The target is a carbohydrate kinase from Pseudomonadota.

Target sequence: MPRDAADQNEQYYPQIVERFYQLGILPDWWKLPPLSPDRWREISQHIEHYDPECRGILILGLDAPESELKSGFAAAADMPWVKGFAVGRTIFGEPSRQWLGGQLNDEQLIATVKQKYRMLIDYWREYRPAR

Starting binder sequence: SRRRRKEERRRRRRQLVFLEDGRLVLIMRSAKGDGKVKEQVFTDPEPFARQLVEFIKALLAKN

Computed backbone of the complex, before any changes:
Amino acid sequence: MPRDAADQNEQYYPQIVERFYQLGILPDWWKLPPLSPDRWREISQHIEHYDPECRGILILGLDAPESELKSGFAAAADMPWVKGFAVGRTIFGEPSRQWLGGQLNDEQLIATVKQKYRMLIDYWREYRPAR
Amino acid sequence: SRRRRKEERRRRRRQLVFLEDGRLVLIMRSAKGDGKVKEQVFTDPEPFARQLVEFIKALLAKN
């Protein structure tokens, strides 16, 4: 099993999507890590073929650093099935640890989380401007 | 597989979702595995961030 290469993990995601559909599993949302444009095109073709009623794809942040997420948003810029992003530890992981350790009070934690989330929205809007 | 299970557990617990139509969604999944999900929708980052912080504090206070 691959242990280190993100490219190795990336290349099997279109197969995973197709396999779920072949098993009759129709998710409302596909939550997938940042992928290259070719992978997004393959996945989009599966969605259009198997479940055109799907609500779309959310880019999943996992533990990716913020710079990797920005690159991922850029790679997905022209993909109509990609509708947004879902994050967790990228936004609140470090601030929560700092809060638990006493480096941040409640208001500082709120401000930091808000700032980090706004920055990701700004990255998203950079490649997909609102009309 | 073990990898798929790990990713599903992370997706099932807590997620902050931005939709490009401007919705901010806080998704909280039950740790009991009963399939229960709570979603709160916001259009303003301030109340969104405050709700997330209250959730984080509650989780960490269980120590």
């Amino acid at each position: 099993m691959p242990r280190d290469a993100a490219d190795q993990n990336e290349q099997y995601y279109p197969q995973i999507v197709e396999r779920f559909y072949q098993l009759g599993i129709l998710p409302d949302w596909w939550k997938l890590p940042p992928l290259s444009p070719d992978r997004w095109r393959e996945i989009s073709q599966h969605i259009e073929h198997y479940d055109p009623e799907c609500r779309g794809i959310l880019i999943l942040g996992l533990d990716a650093p913020e710079s990797e997420l920005k690159s991922g948003f850029a790679a997905a810029a022209d993909m109509p099935w990609v509708k947004g992003f879902a994050v967790g530890r990228t936004i609140f992981g470090e601030p929560s640890r700092q809060w638990l350790g006493g480096q941040l009070n409640d208001e500082q934690l709120i401000a930091t989380v808000k700032q980090k989330y706004r920055m990701l929205i700004d990255y998203w809007r950079e490649y997909r401007p609102a009309r | 597989s073990r990898r798929r299970r790990k990713e599903e557990r992370r997706r099932r617990r807590r997620q902050l979702v931005f939709l490009e139509d401007g919705r901010l969604v806080l998704i909280m999944r039950s740790a009991k595995g009963d399939g229960k999900v709570k979603e709160q929708v916001f259009t303003d980052p301030e109340p969104f961030a405050r709700q997330l912080v209250e959730f984080i504090k509650a989780l960490l206070a269980k120590n």

All structures and mutation effects described here are computed predictions, not laboratory measurements.

## Variant 1: L60V

Problem: L60, in the binder's second helix, rests against target W99. What does the shortening mutation L60V do?

Solution: It is predicted to be neutral. Valine still reaches target W99 and also meets L100, so the smaller hydrophobic side chain seems sufficient. The starting design remains the parent sequence, the best so far, on which the next variant is built.

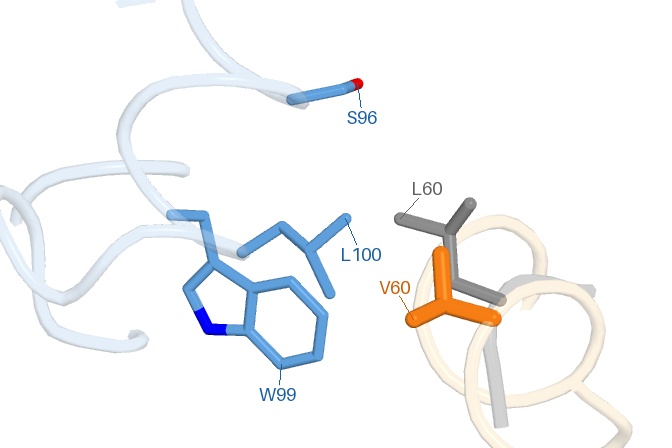
L60V near target S96, W99 and L100, with the old side chain gray, the new one orange and target residues blue. Each close-up shows one of several predicted models, with close polar atoms joined by dashes; a bond that most other predictions lack is treated as absent in the text.

## Variant 2: R50K

Problem: Binder R50, in helix 2, forms a salt bridge with target E107 and lies against I110. Can R50K do the same job?

Solution: Predicted affinity decreases, and the variant cannot be placed reliably on the target. Since the charge is preserved, arginine's reach or its broad guanidinium group may be what matters.

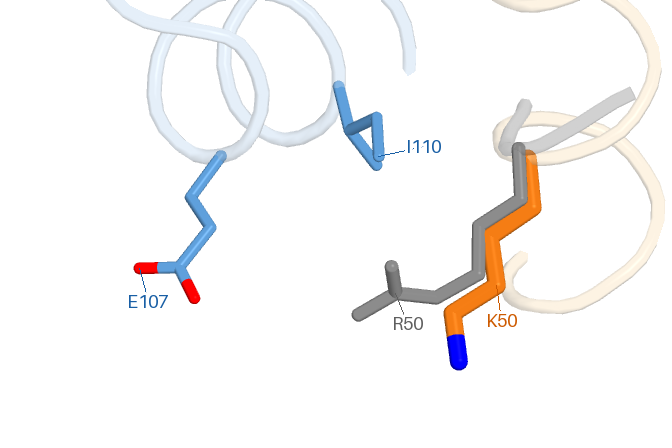
R50K beside target E107 and I110.

## Variant 3: R11L

Problem: R11, in the binder's first helix, has no lasting contact with the target. What follows from R11L?

Solution: The mutation is expected to enhance affinity and enters the parent sequence. Leucine meets target F92, probably extending the hydrophobic interface. Binder R4 and R12 also settle against target R97 and R89, respectively, despite the like charges.

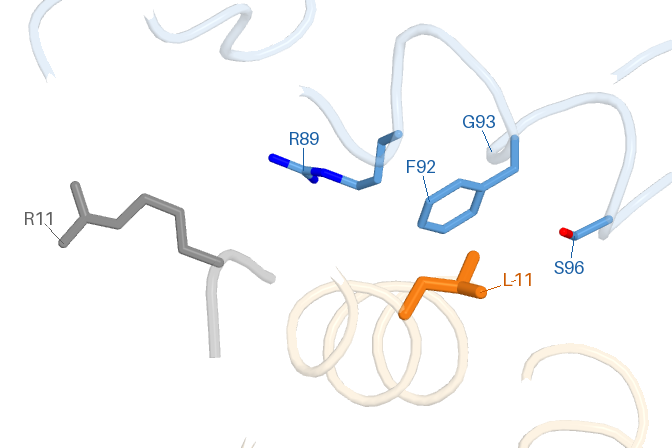
R11L near target R89, F92 and S96, with the old binder overlaid on the new pose.

## Variant 4: V17N and E46Q

Problem: Binder V17, in strand 1, touches target L58 and A86, and its backbone hydrogen-bonds to Y117. Binder E46, in helix 2, pairs with the charge of target K114. How do V17N and E46Q fare together?

Solution: Predicted affinity decreases sharply, and no dependable model of the complex emerges. Placing an amide on a nonpolar patch and removing a salt bridge could each be costly, but their effects cannot be separated.

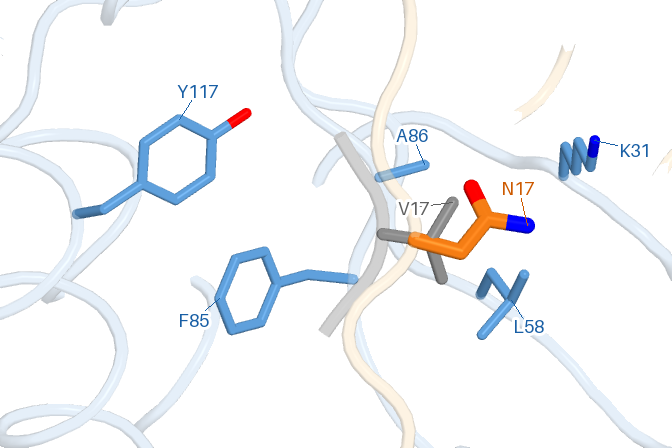
V17N among target L58, A86 and Y117.

## Variant 5: E20Q

Problem: Binder loop residue E20 pairs its backbone with target K83, touches W124, has a backbone hydrogen bond with R125 and forms a salt bridge with R128. What happens when E20Q removes its charge?

Solution: The change is predicted to be deleterious. Glutamine retains target K83 and W124 but loses the links to R125 and R128. The side chains are similar in shape, which suggests that the negative charge is useful.

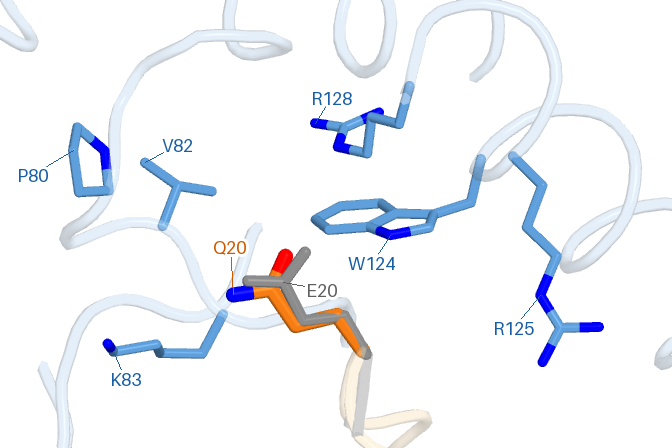
E20Q with target K83, W124, R125 and R128.

## Variant 6: L11K

Problem: Binder L11 now sets helix 1 against target F92. How does L11K compare?

Solution: Lysine is expected to reduce affinity. It finds no stable partner, and binder R4 leaves target R97. Like the original arginine, it probably offers the aromatic ring a poorer surface than leucine does.

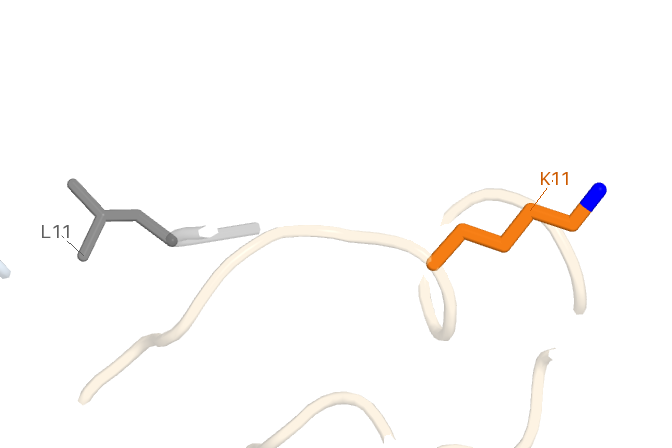
L11K, with the old binder overlaid on the new pose.

## Variant 7: A49L

Problem: Binder A49, in helix 2, sits against target K114. What is the effect of enlarging it with A49L?

Solution: The mutation is predicted to be deleterious. Leucine reaches target F92, I110 and V113, but other contacts shift: binder L11 loses target F92, and binder R4 loses target R97. The added bulk may displace helix 1, offsetting the local gains.

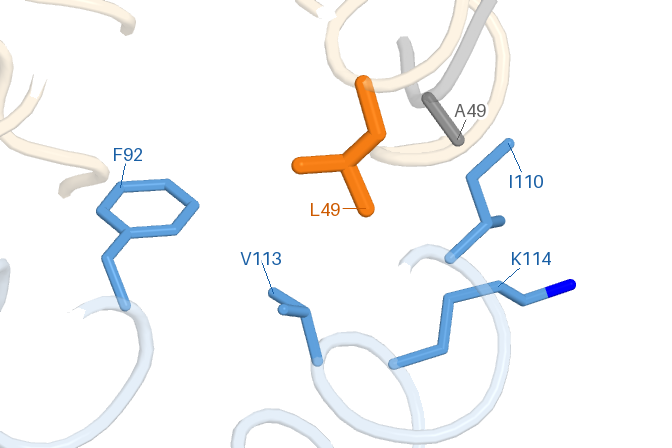
A49L near target F92, I110, V113 and K114, with the old binder overlaid on the new pose.

## Variant 8: L24F

Problem: Binder L24, in strand 2, leans on target Y117. Does the aromatic mutation L24F suit this site?

Solution: Predicted affinity decreases. Phenylalanine contacts target I121 instead of Y117 and, among other rearrangements, binder R4 and R12 lose their packing. The ring apparently does not fit the space that leucine occupies.

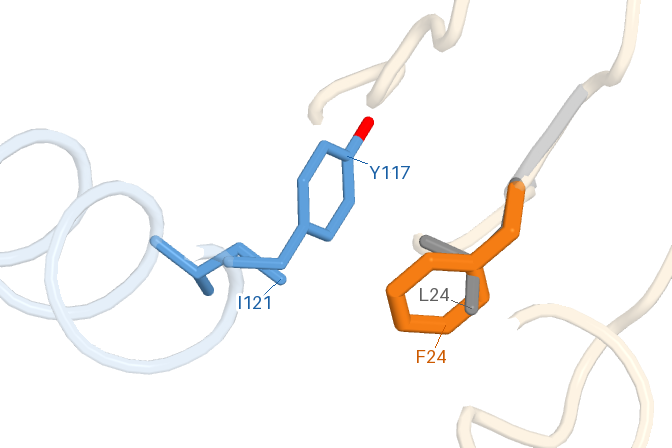
L24F beside target Y117 and I121.

## Variant 9: E8K and F48R

Problem: Binder E8, in helix 1, makes a salt bridge with target R97, while binder F48, in helix 2, touches target Y117. What results from E8K with F48R?

Solution: The pair is expected to reduce affinity greatly, and the bound arrangement becomes uncertain. Lysine may repel target R97, and arginine may bury a charge where aromatic rings met. Either or both could be responsible.

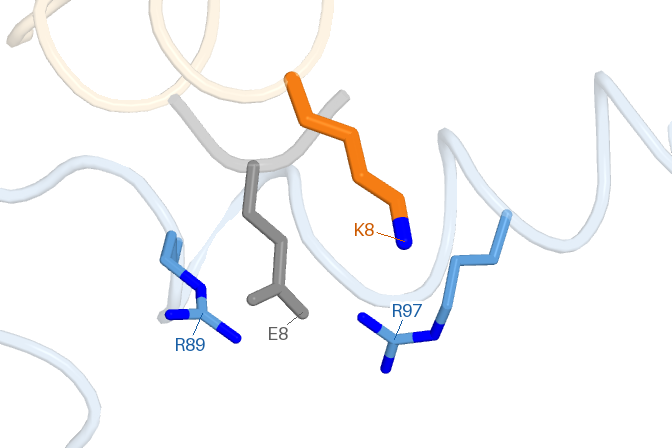
E8K near target R89 and R97.

## Variant 10: L24W

Problem: The parent sequence still has L24 in strand 2, against target Y117. What does L24W do?

Solution: Tryptophan is predicted to be strongly deleterious. There is no trustworthy pose to inspect, but the decline from leucine to phenylalanine to tryptophan suggests a size limit.

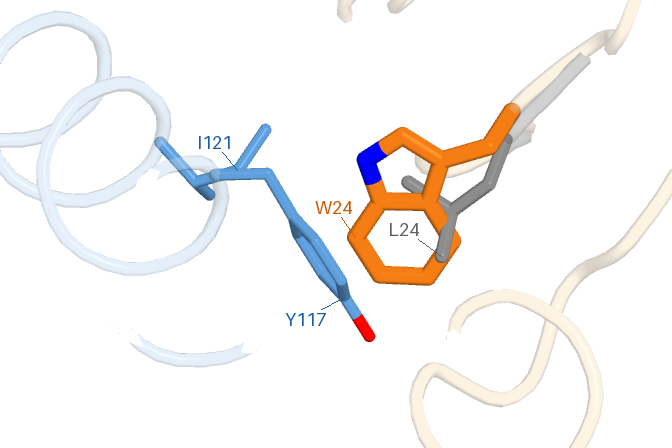
L24W beside target Y117 and I121.

## Variant 11: L11A

Problem: L11A keeps helix 1 uncharged at the binder position that touches target F92, while trimming the side chain. How does it fare?

Solution: A decrease in affinity is predicted. Alanine makes no consistent contact, and binder R4 again parts from target R97. Leucine's advantage therefore seems to require its nonpolar bulk, beyond the mere absence of charge.

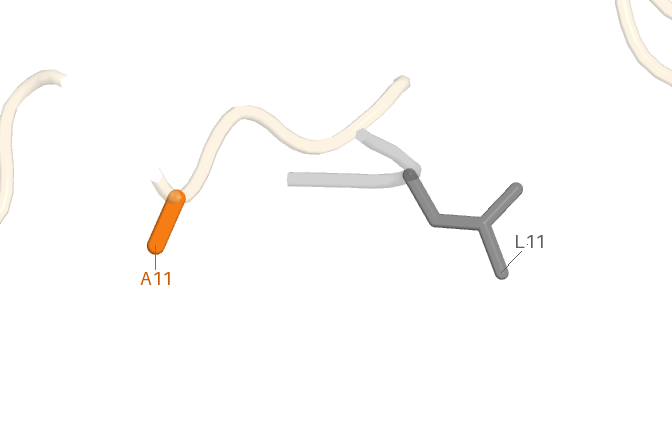
L11A, with the old binder overlaid on the new pose.

## Variant 12: E20V

Problem: E20 links the binder's loop to target K83, W124, R125 and R128. What is expected of the hydrophobic mutation E20V?

Solution: Predicted affinity decreases steeply. Valine only grazes target W29, L58, K83 and G84. Backbone pairing is lost both here and between binder L16 and target V87, and binder L11 leaves target F92. Beyond removing the charge, a β-branched residue may distort the loop and the adjoining strand.

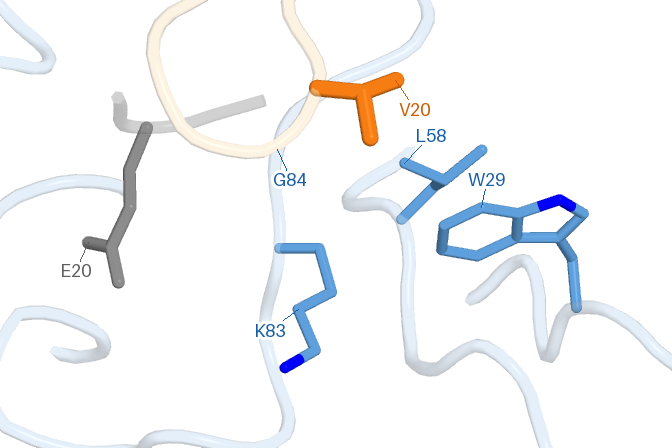
E20V near target W29, L58, K83 and G84, with the old binder overlaid on the new pose.

## Variant 13: E7L

Problem: Binder E7, in helix 1, only brushes target R97 and L100. What does E7L change?

Solution: The mutation is predicted to be beneficial and joins R11L in the parent sequence. Leucine lies against target S96 and L100, and binder R4 also reaches that leucine. Covering this hydrophobic spot plausibly outweighs the packing that binder L16 loses.

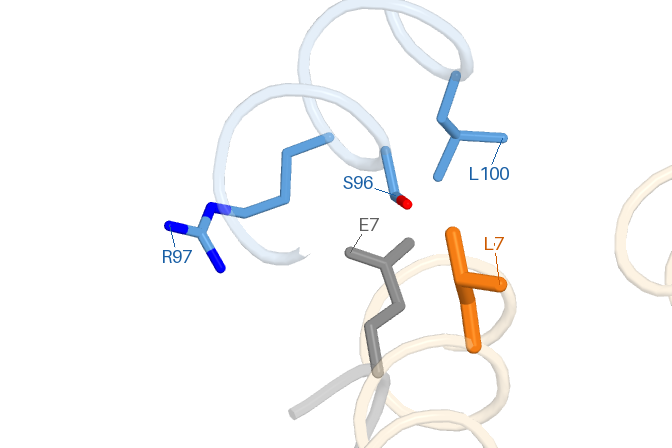
E7L with target S96, R97 and L100.

## Variant 14: R10I and R14L

Problem: Binder R10, in helix 1, has no regular target partner, and binder R14, in strand 1, skims target V87, G88 and F92. What comes of combining R10I and R14L?

Solution: Predicted affinity increases greatly, and both mutations pass into the parent sequence. Binder L14 nestles against target F92, while binder L7 adds target R97 and binder L11 adds target R89 and S96. Binder I10 still has no partner. Better burial of the aromatic ring is a plausible cause, as is less positive charge near the target's arginines, but neither mutation is tested alone.

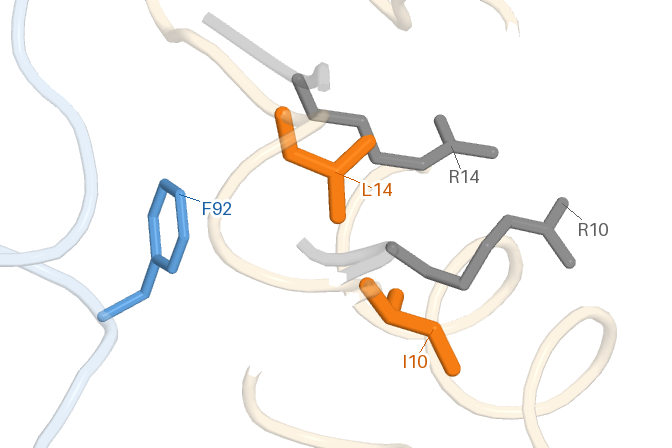
R14L and R10I, shown with target F92.

## Variant 15: L16I and E20Y

Problem: Binder L16, in strand 1, pairs its backbone with target V87 and touches F92 and Y117. Binder E20, in the loop, engages target K83, W124 and R128. How do L16I and E20Y perform together?

Solution: They are expected to reduce affinity. Isoleucine keeps leucine's contacts and adds packing with target V87 and I91, whereas tyrosine holds only target K83. The lost salt bridge would fit the other results at position 20, although a cost from L16I cannot be excluded.

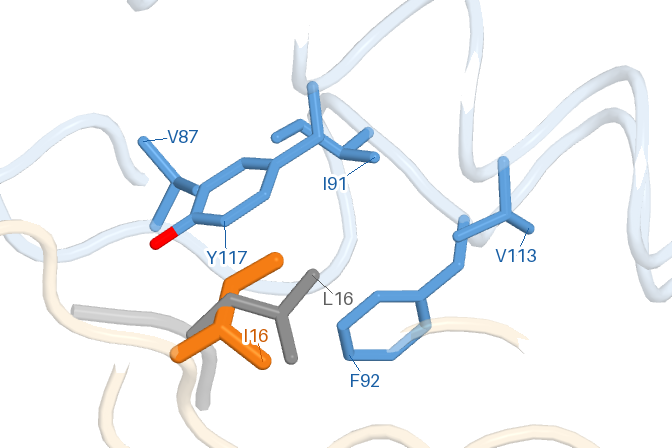
L16I among target V87, I91, F92 and Y117.

## Variant 16: F18W and V53A

Problem: Binder F18, in strand 1, makes backbone hydrogen bonds with target F85 and Y117 and fits against F85, I121 and W124. Binder V53, in helix 2, touches target L109 and I110. What is the net effect of F18W and V53A?

Solution: The combination is predicted to be deleterious. Tryptophan preserves the old contacts and adds packing with target Y117, while alanine loses target L109. A gap under helix 2 or crowding around the larger ring could explain the result.

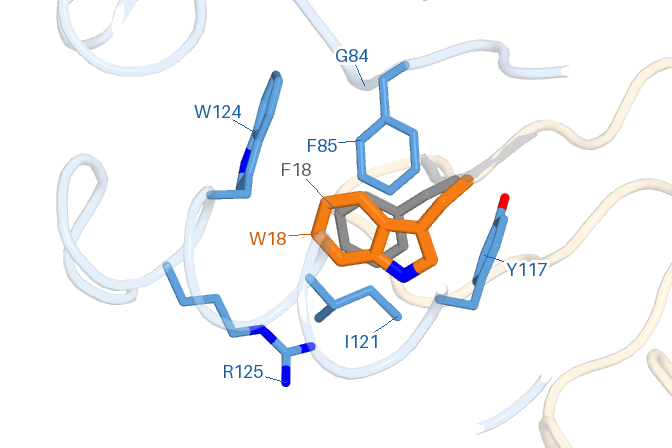
F18W among target F85, Y117, I121 and W124.

## Variant 17: L59E

Problem: Binder L59, in helix 2, makes no sustained contact with the target. What does introducing a charge through L59E do?

Solution: Predicted affinity is essentially unchanged, and the parent sequence is retained. Glutamate also stays clear of the target, which probably explains the tolerance.

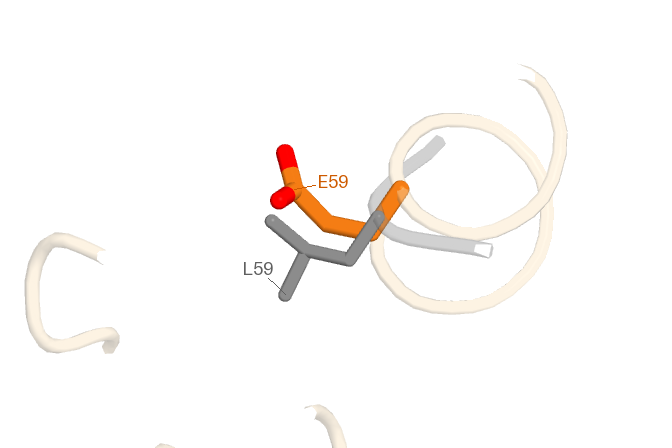
L59E on the binder.

## What the predictions favor

The best design is variant 14, which carries E7L, R10I, R11L and R14L. Its interface is modelled with confidence, and its predicted affinity is far above that of the start.

Final sequence: SRRRRKLERILRRLQLVFLEDGRLVLIMRSAKGDGKVKEQVFTDPEPFARQLVEFIKALLAKN

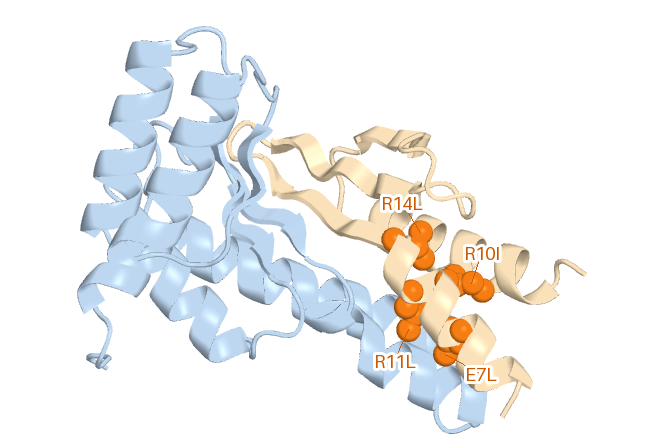
The final complex, with the target pale blue, the binder pale orange and side chains that differ from the start as orange spheres.

The predictions favor a binder whose residues 16, 18 and 20 pair their backbones with target V87, F85 and K83. Binder L16, V17 and F18 supply hydrophobic side chains along this stretch, and glutamate is preferred at position 20, opposite target R128. Binder L24 and F48 cover target Y117.

On binder helix 2, the favored pattern is a small A49, nonpolar L52, V53 and I56, and leucine or valine at position 60. Binder E46, R50 and K57 complement the charges of target K114, E107 and D106, though several of these roles rest on modelled contacts or paired mutations only.

The predicted gains come with hydrophobic residues in and just after helix 1: leucine at position 7 against target L100, and leucines at 11 and 14 around target F92, the last tested only alongside R10I. The predictions disfavor aromatic rings at binder position 24, leucine at 49, lysine at 50, a small or positively charged residue at 11, and loss of the negative charge at 20.